The target was phytanoyl-CoA dioxygenase.

Target sequence: MRLNQGQVDDYRSNGFLLLESLLDQREVESLRAAFERDSMIPGPQVVTEEGGTEVRAVYSSHQRQPEYARLIRDPRILRPVQQLLSSDVYIYQFKINAKSAFGGDKWAWHQDYLAWRLADGLPAPRQINVGVFLDDVTEFNGPVIFVPGSHRNGLVREGREDSAKSDQHLDPDDISLPPRQLAQLVSRHGMSSPKGPAGSLVLFSPEIVHGSAPNMSPFTRRLLIATYNDAANLPQPSGQARPAHVVCRDTEPLLALDMPFSENLDALTA

Starting minibinder sequence: DEEERAIAREFSKRQRELLQAIKDKEPGVEERINAFVKEVEDAAEELDSEMLARHAEVASLSFQAAANKHGVPLRIRRRN

Structure prediction before any mutation:
Amino acid sequence: MRLNQGQVDDYRSNGFLLLESLLDQREVESLRAAFERDSMIPGPQVVTEEGGTEVRAVYSSHQRQPEYARLIRDPRILRPVQQLLSSDVYIYQFKINAKSAFGGDKWAWHQDYLAWRLADGLPAPRQINVGVFLDDVTEFNGPVIFVPGSHRNGLVREGREDSAKSDQHLDPDDISLPPRQLAQLVSRHGMSSPKGPAGSLVLFSPEIVHGSAPNMSPFTRRLLIATYNDAANLPQPSGQARPAHVVCRDTEPLLALDMPFSENLDALTA
Amino acid sequence: DEEERAIAREFSKRQRELLQAIKDKEPGVEERINAFVKEVEDAAEELDSEMLARHAEVASLSFQAAANKHGVPLRIRRRN
């Protein structure tokens, strides 16, 4: 399964590509069920909203849930990623960002590669993020907002090598874009929020400027993000490596399944 | 391209071994890395492979980052 030339050109130009309704409803339901199971497993891989108990993010679910272990090898996903990078890949980071109804918090404006360069010593921006919509994404439930084409300018900030950090994320103030720089980019490029039904995918560049508003709506927005990394692009952290649930240790190149990940789903849940 | 991928996976394994050799400061690592990079570049040219050419480029960045981190002198020779 390969992207056509128009899709490749769109990804290269805009820094993101929406593949609407790639997964069917049964596939989406299986991924949702896996999230419900995984989010209940206690541990440092579960991040809660500040001041509460609502799940904000769950890391490395692909290492615990067979649905996700197969999903990252689905030929409808893995082959386009390999095509766009012209390389073998492995999973660098796997997370599910939950944006709960009535209060799921924002994600600040940033470029992912800045954080990975600073925290993990990642040599090049040779990655593709694959976002999977586990819920319908609308203008109301805090969709990701991209600055189209902003990936072509490289990193906007240099950042500071010894920025304050959590064991999972750098301090947002150290990697987020200042308002003036964002305004300048937006004036040149505009803004775009890919939207669509659950089962849609969005591929996006590690260098595209993006963020999202809080979710004030009664509808949850769960976004699964599988970050694929060029198999030769191995991180070299200057300090202590971030935890294995944040930066995956299995760097063996992935092999595509012959069939969609959903083949024999009932066997996985029995 | 299954052939190219099989070759790339073998190169990835060897790349990981050489990264460990940098960390361990093994003698002769600079020559071994340059021999490896040349081998990947030769394979890329022989097979007319964009994937293997990219592998050589990215692996070189990874080696240089590791060498800098561990204080190992390293000058990588690349094909123009």

All structures and binding changes described here were predicted by computation, and none was measured.

## Step 1: R5L and L19F

Both replacements lay in the binder's first helix, where R5 formed a salt bridge with target D88 and L19 rested against target L234. For binding to the target, the pair was predicted to be detrimental, and the starting design remained the incumbent.

The variant could not be placed reliably on the target. Leucine cannot keep a salt bridge, and phenylalanine may have been too bulky, but their effects were not separated.

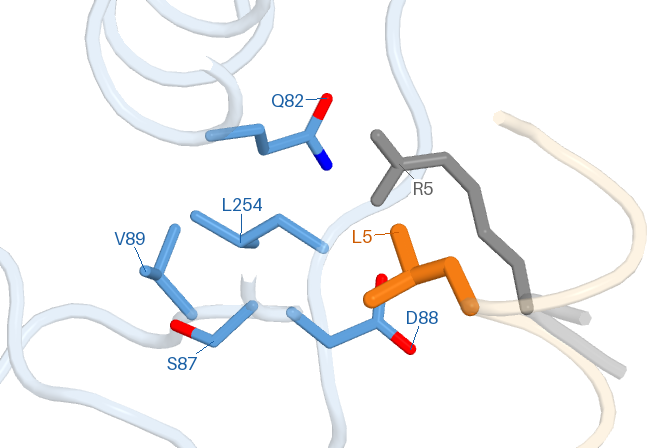
R5L overlaid on the earlier pose near target Q82, S87, D88, V89 and L254, with the old side chain gray, the new one orange and target residues blue. These views use one predicted model apiece and draw its polar contacts as dashes; a bond that most other predictions lack is treated as absent in the text.

## Step 2: R9D, L19V and A59L

Binder R9 lay against target P253 and L255, and binder L19 against target L234, while A59, in the binder's third helix, grazed target A232. The variant showed a large loss in predicted affinity and was dropped.

No dependable arrangement emerged. Aspartate may have been repelled by the nearby target D88, although either of the other replacements could also have done harm.

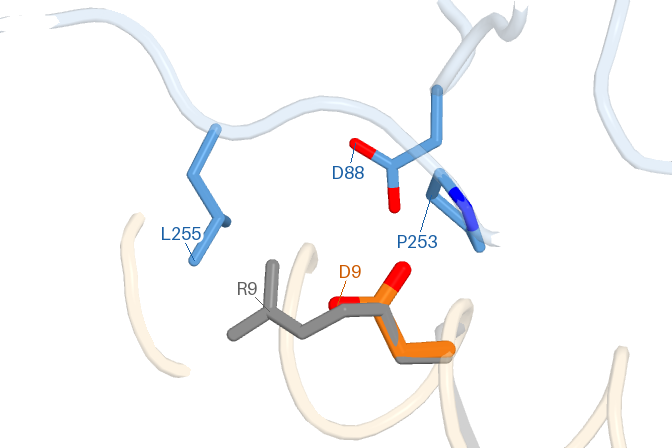
R9D overlaid on the earlier pose, with target D88, P253 and L255.

## Step 3: L61E

The binder was altered by L61E alone, at a third-helix position in light contact with target P123 and A124. Its predicted grip was thereby loosened, and the incumbent stayed.

The new contacts were uncertain. Proline and alanine offer a carboxylate no charged partner, so a nonpolar side chain probably suited this patch better.

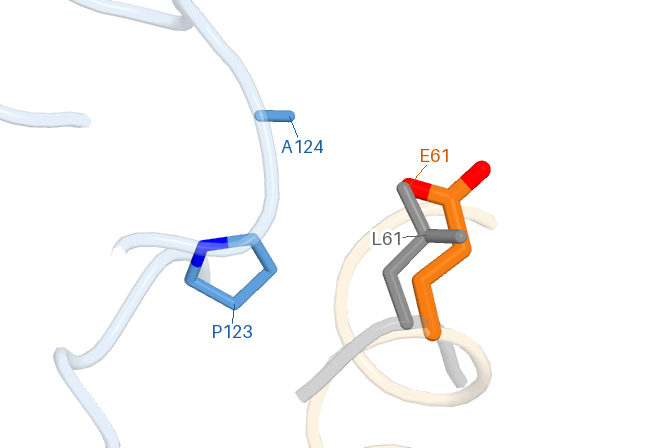
L61E beside target P123 and A124.

## Step 4: M51Q, S62F and A65S

Along the binder's third helix, M51 leaned on target S86 and S87, S62 skimmed target P123, A232, L234 and Q236, and A65 met target Q236. Together the replacements were predicted to weaken binding greatly, and none was kept.

The complex could not be modelled with confidence. Phenylalanine may have overfilled the space around the small serine, while the other replacements made contacting side chains more polar.

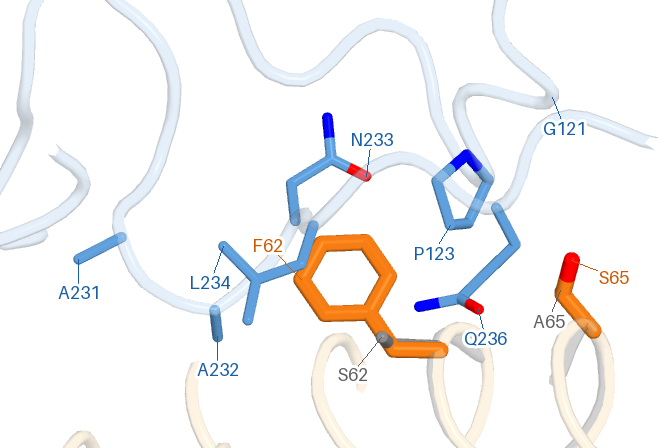
S62F and A65S overlaid on the earlier pose, among target residues including P123, A232, L234 and Q236.

## Step 5: R54E and L61A

R54, in the binder's third helix, lay against target R126 despite their shared positive charge, and binder L61 brushed target P123 and A124. With R54E and L61A, the binder was predicted to hold the target far less firmly, so the incumbent stood.

Reversing the charge might have created a salt bridge, but no trustworthy structure emerged to show one. Arginines can stack against each other, so R54 may have supplied useful packing. Shortening L61 could also explain the loss.

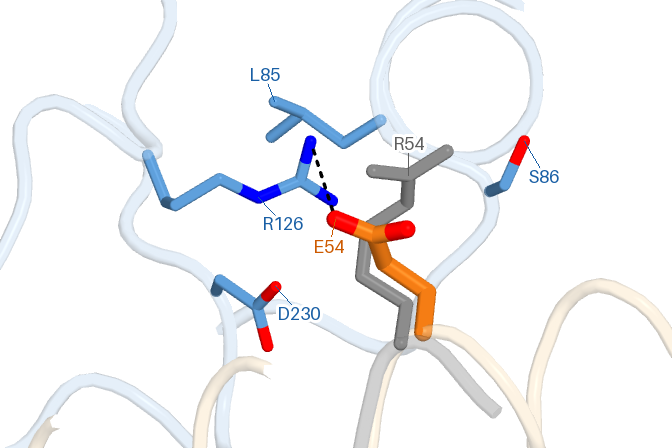
R54E with target L85, S86, R126 and D230.

## Step 6: R16K

R16, in the binder's first helix, formed a salt bridge with target E252. In the model, R16K favored binding, and the variant became the incumbent.

Lysine kept the salt bridge, added a hydrogen bond to target T251 and settled against target L234. Its slimmer tip apparently fitted these loops better while preserving the positive charge.

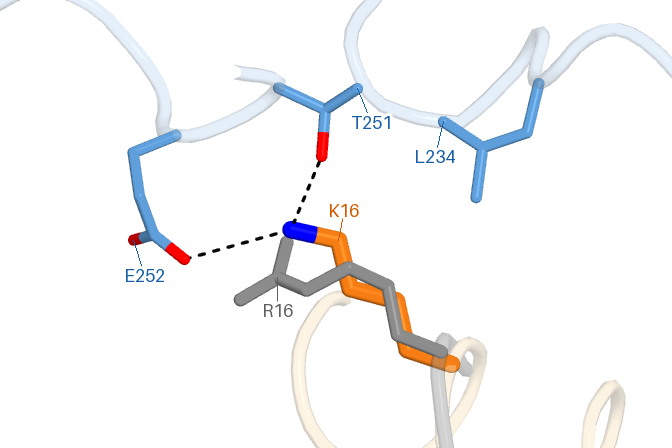
R16K with target L234, T251 and E252.

## Step 7: E2L, R9Y and R54I

In the new incumbent, binder E2 had no lasting target contact, R9 paired with target D88 and touched target P253, and R54 still adjoined target R126. The combination was predicted to be strongly detrimental and was discarded.

Without a reliable placement, the cause stayed open. Removing both arginines sacrificed a salt bridge and perhaps useful packing, which may have outweighed any relief from repulsion.

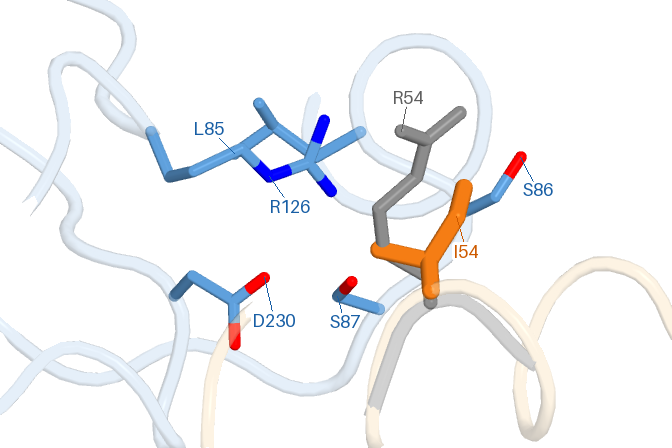
R54I with target L85, S86, S87, R126 and D230.

## Step 8: S12R, K16R and M51Y

Binder S12, in the first helix, only just reached target A231. Binder K16 engaged target L234, T251 and E252, and binder M51 rested on target S86 and S87. The variant showed a large gain in predicted affinity and took over as incumbent.

R12 formed a salt bridge with target D88 and pressed against target A231. Y51 covered target S86 through D88 and hydrogen-bonded to D88, while the restored R16 kept only target L234. Elsewhere, binder S62 gained contact with target P123 and hydrogen bonds to target Q236, as binder Q15, L19 and A65 lost some packing. Engaging the target's aspartate from two helices plausibly drove the gain, though no single replacement could be credited.

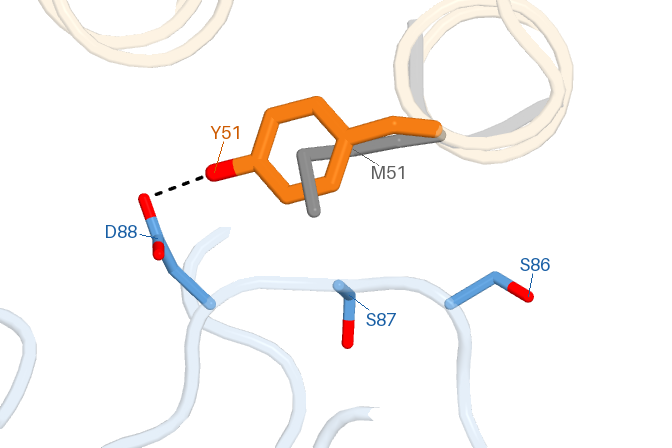
M51Y with target S86, S87 and D88.

## Step 9: Y51W and S62T

The binder was altered at Y51, which lay along the target's S86–D88 loop, and at S62, which touched target P123 and hydrogen-bonded to target Q236. Its modelled grip tightened, and both replacements were carried forward.

W51 gave up the hydrogen bond to target D88 but extended its packing to target Q82. T62 lost the bonds to target Q236, bonded instead to the backbone of target A232 and nestled against target P123 and L234. Binder Q15 regained packing on target A232 and binder R16 gained hydrogen bonds to target T251, while binder R12, H55 and A66 shed contacts. A broader ring and an added methyl group probably filled the interface better.

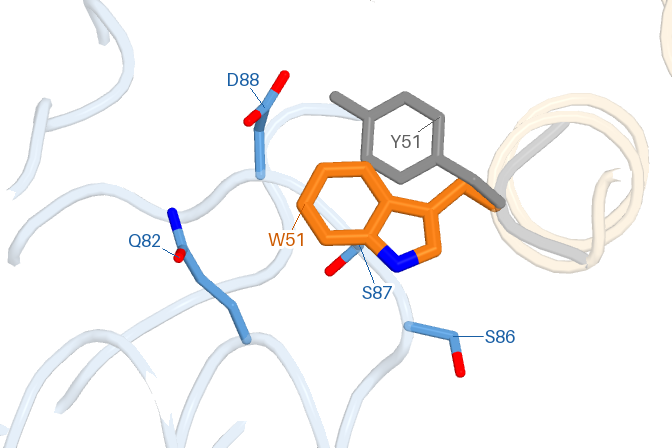
Y51W with target Q82, S86, S87 and D88.

## Step 10: R16E, H55M and L61K

Binder R16 touched target L234 and hydrogen-bonded to target T251. In the binder's third helix, H55 grazed target A232, and L61 grazed target P123 and A124. These replacements were predicted to weaken binding and were not retained.

The binder adopted a different pose, with E16 forming a salt bridge to target R2, M55 faintly touching target S86, S87 and A232, and K61 just reaching target E252. Glutamate may have been unwelcome at the original site near that acidic residue, and the new salt bridge evidently did not compensate for what was lost.

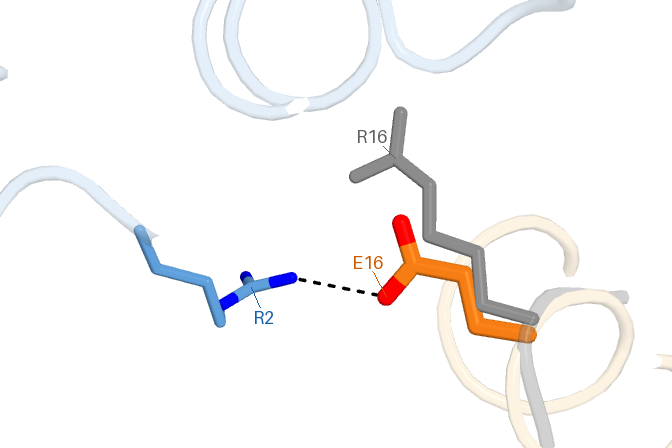
R16E with target R2, the old binder overlaid on the new pose.

## Step 11: Q15W and A66Y

Q15, in the binder's first helix, lay against target A232 and hydrogen-bonded to its backbone, while A66, in the third, met target Q236. With Q15W and A66Y, the binder was expected to hold the target much less firmly, and the incumbent remained.

No credible complex was found. Large rings at these close contacts may have kept the helices from seating.

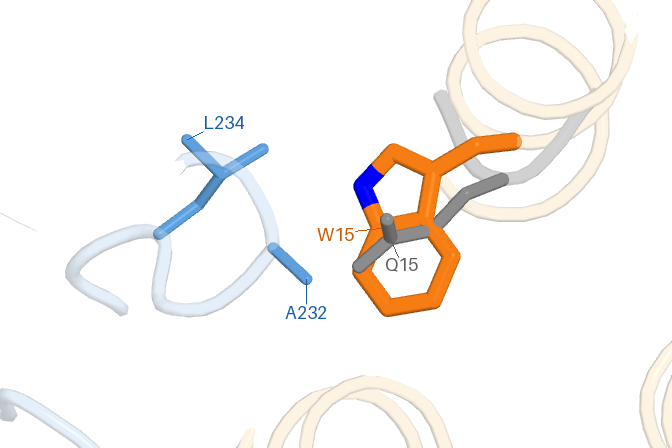
Q15W overlaid on the earlier pose, with target A232 and L234.

## Step 12: E50N

E50, in the binder's third helix, touched target S86 and hydrogen-bonded to it. E50N had a roughly neutral influence on computed binding, so the incumbent kept its glutamate.

Asparagine preserved the hydrogen bond but lost the packing, suggesting that neither the negative charge nor the extra length mattered much here.

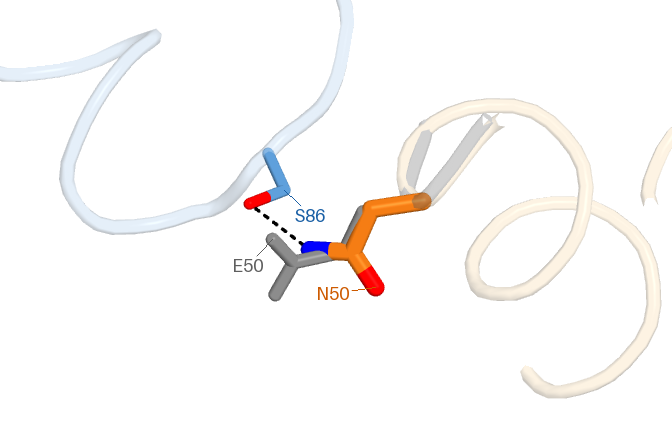
E50N with target S86.

## Step 13: L19G and A65L

Binder L19 now made only glancing contact with target L234 and Q236, and binder A65 sat against target P123 and Q236. For predicted binding, the pair was highly detrimental, and it was set aside.

G19 made no stable contact, and L65 kept only target P123. Binder R12 shifted from target P253 to A231, Q15 lost its packing on target A232, and R16 lost its bond to the backbone of target T251. Glycine may have destabilized the first helix, or leucine may have nudged the binder out of position.

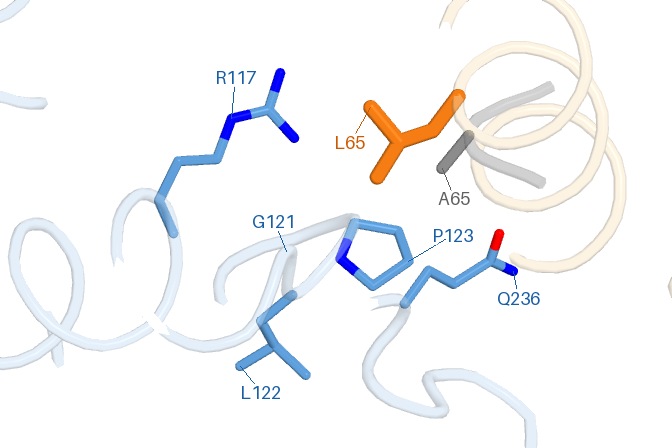
A65L with target R117, G121, L122, P123 and Q236.

## Step 14: Q15H

Binder Q15 still rested on target A232 and bonded to its backbone. Q15H alone brought a loss in predicted affinity, leaving the incumbent in place.

Histidine retained the packing but not the hydrogen bond. Glutamine's flexible amide probably reached the backbone in a way that a rigid ring could not, which would also fit the result with tryptophan.

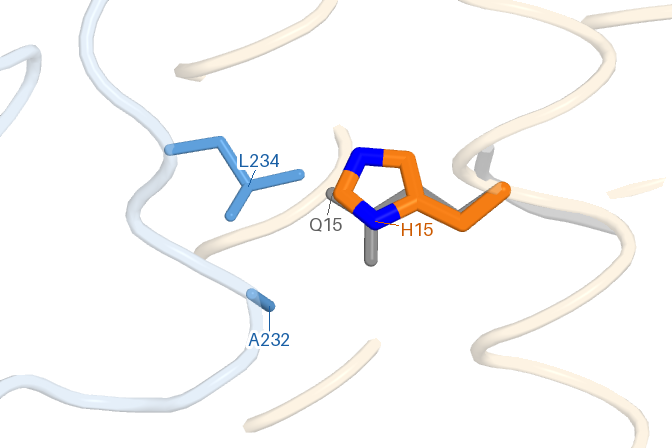
Q15H with target A232 and L234.

## The final design

The best design came from step 9. It carried S12R, M51W and S62T relative to the start and was predicted to bind far better, with a confidently modelled interface.

Final sequence: DEEERAIAREFRKRQRELLQAIKDKEPGVEERINAFVKEVEDAAEELDSEWLARHAEVASLTFQAAANKHGVPLRIRRRN

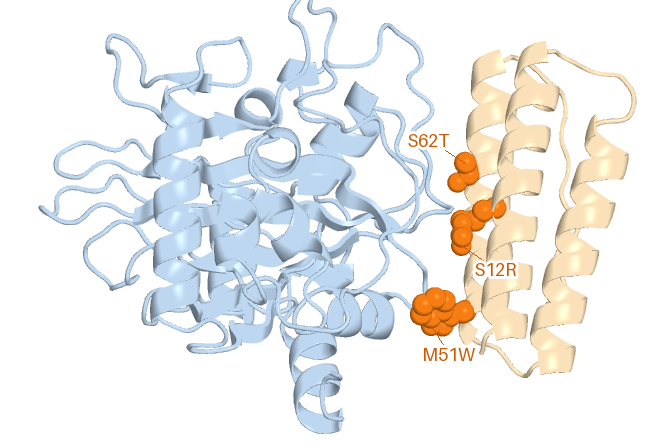
The final complex, with the target pale blue, the binder pale orange and side chains that differ from the start as orange spheres.

The predictions favored two binder helices laid across a site made mostly of target loops. On the first helix, they favored arginine at 12 to pair with target D88, glutamine at 15 to bond to the backbone of target A232, and a long positive side chain at 16 beside target L234 and T251.

On the third helix, they favored a broad aromatic at 51 over target Q82 and S86–D88, and a small hydroxyl-bearing residue at 62, although these preferences, like that at 12, came from combined replacements. Position 50 accepted either of two hydrogen-bonding side chains. Binder V58, against target R126, D230, A232 and N233, and binder K69, bonded to the backbone of target P237, also carried the interface but were never varied.

The predictions disfavored glutamate at binder position 61 and histidine at 15. On the weaker evidence of combinations, they also argued against acidic residues at 9 or 16, bulky ones at 15, 62, 65 or 66, and replacing L19 or R54, even though R54 faced a like charge.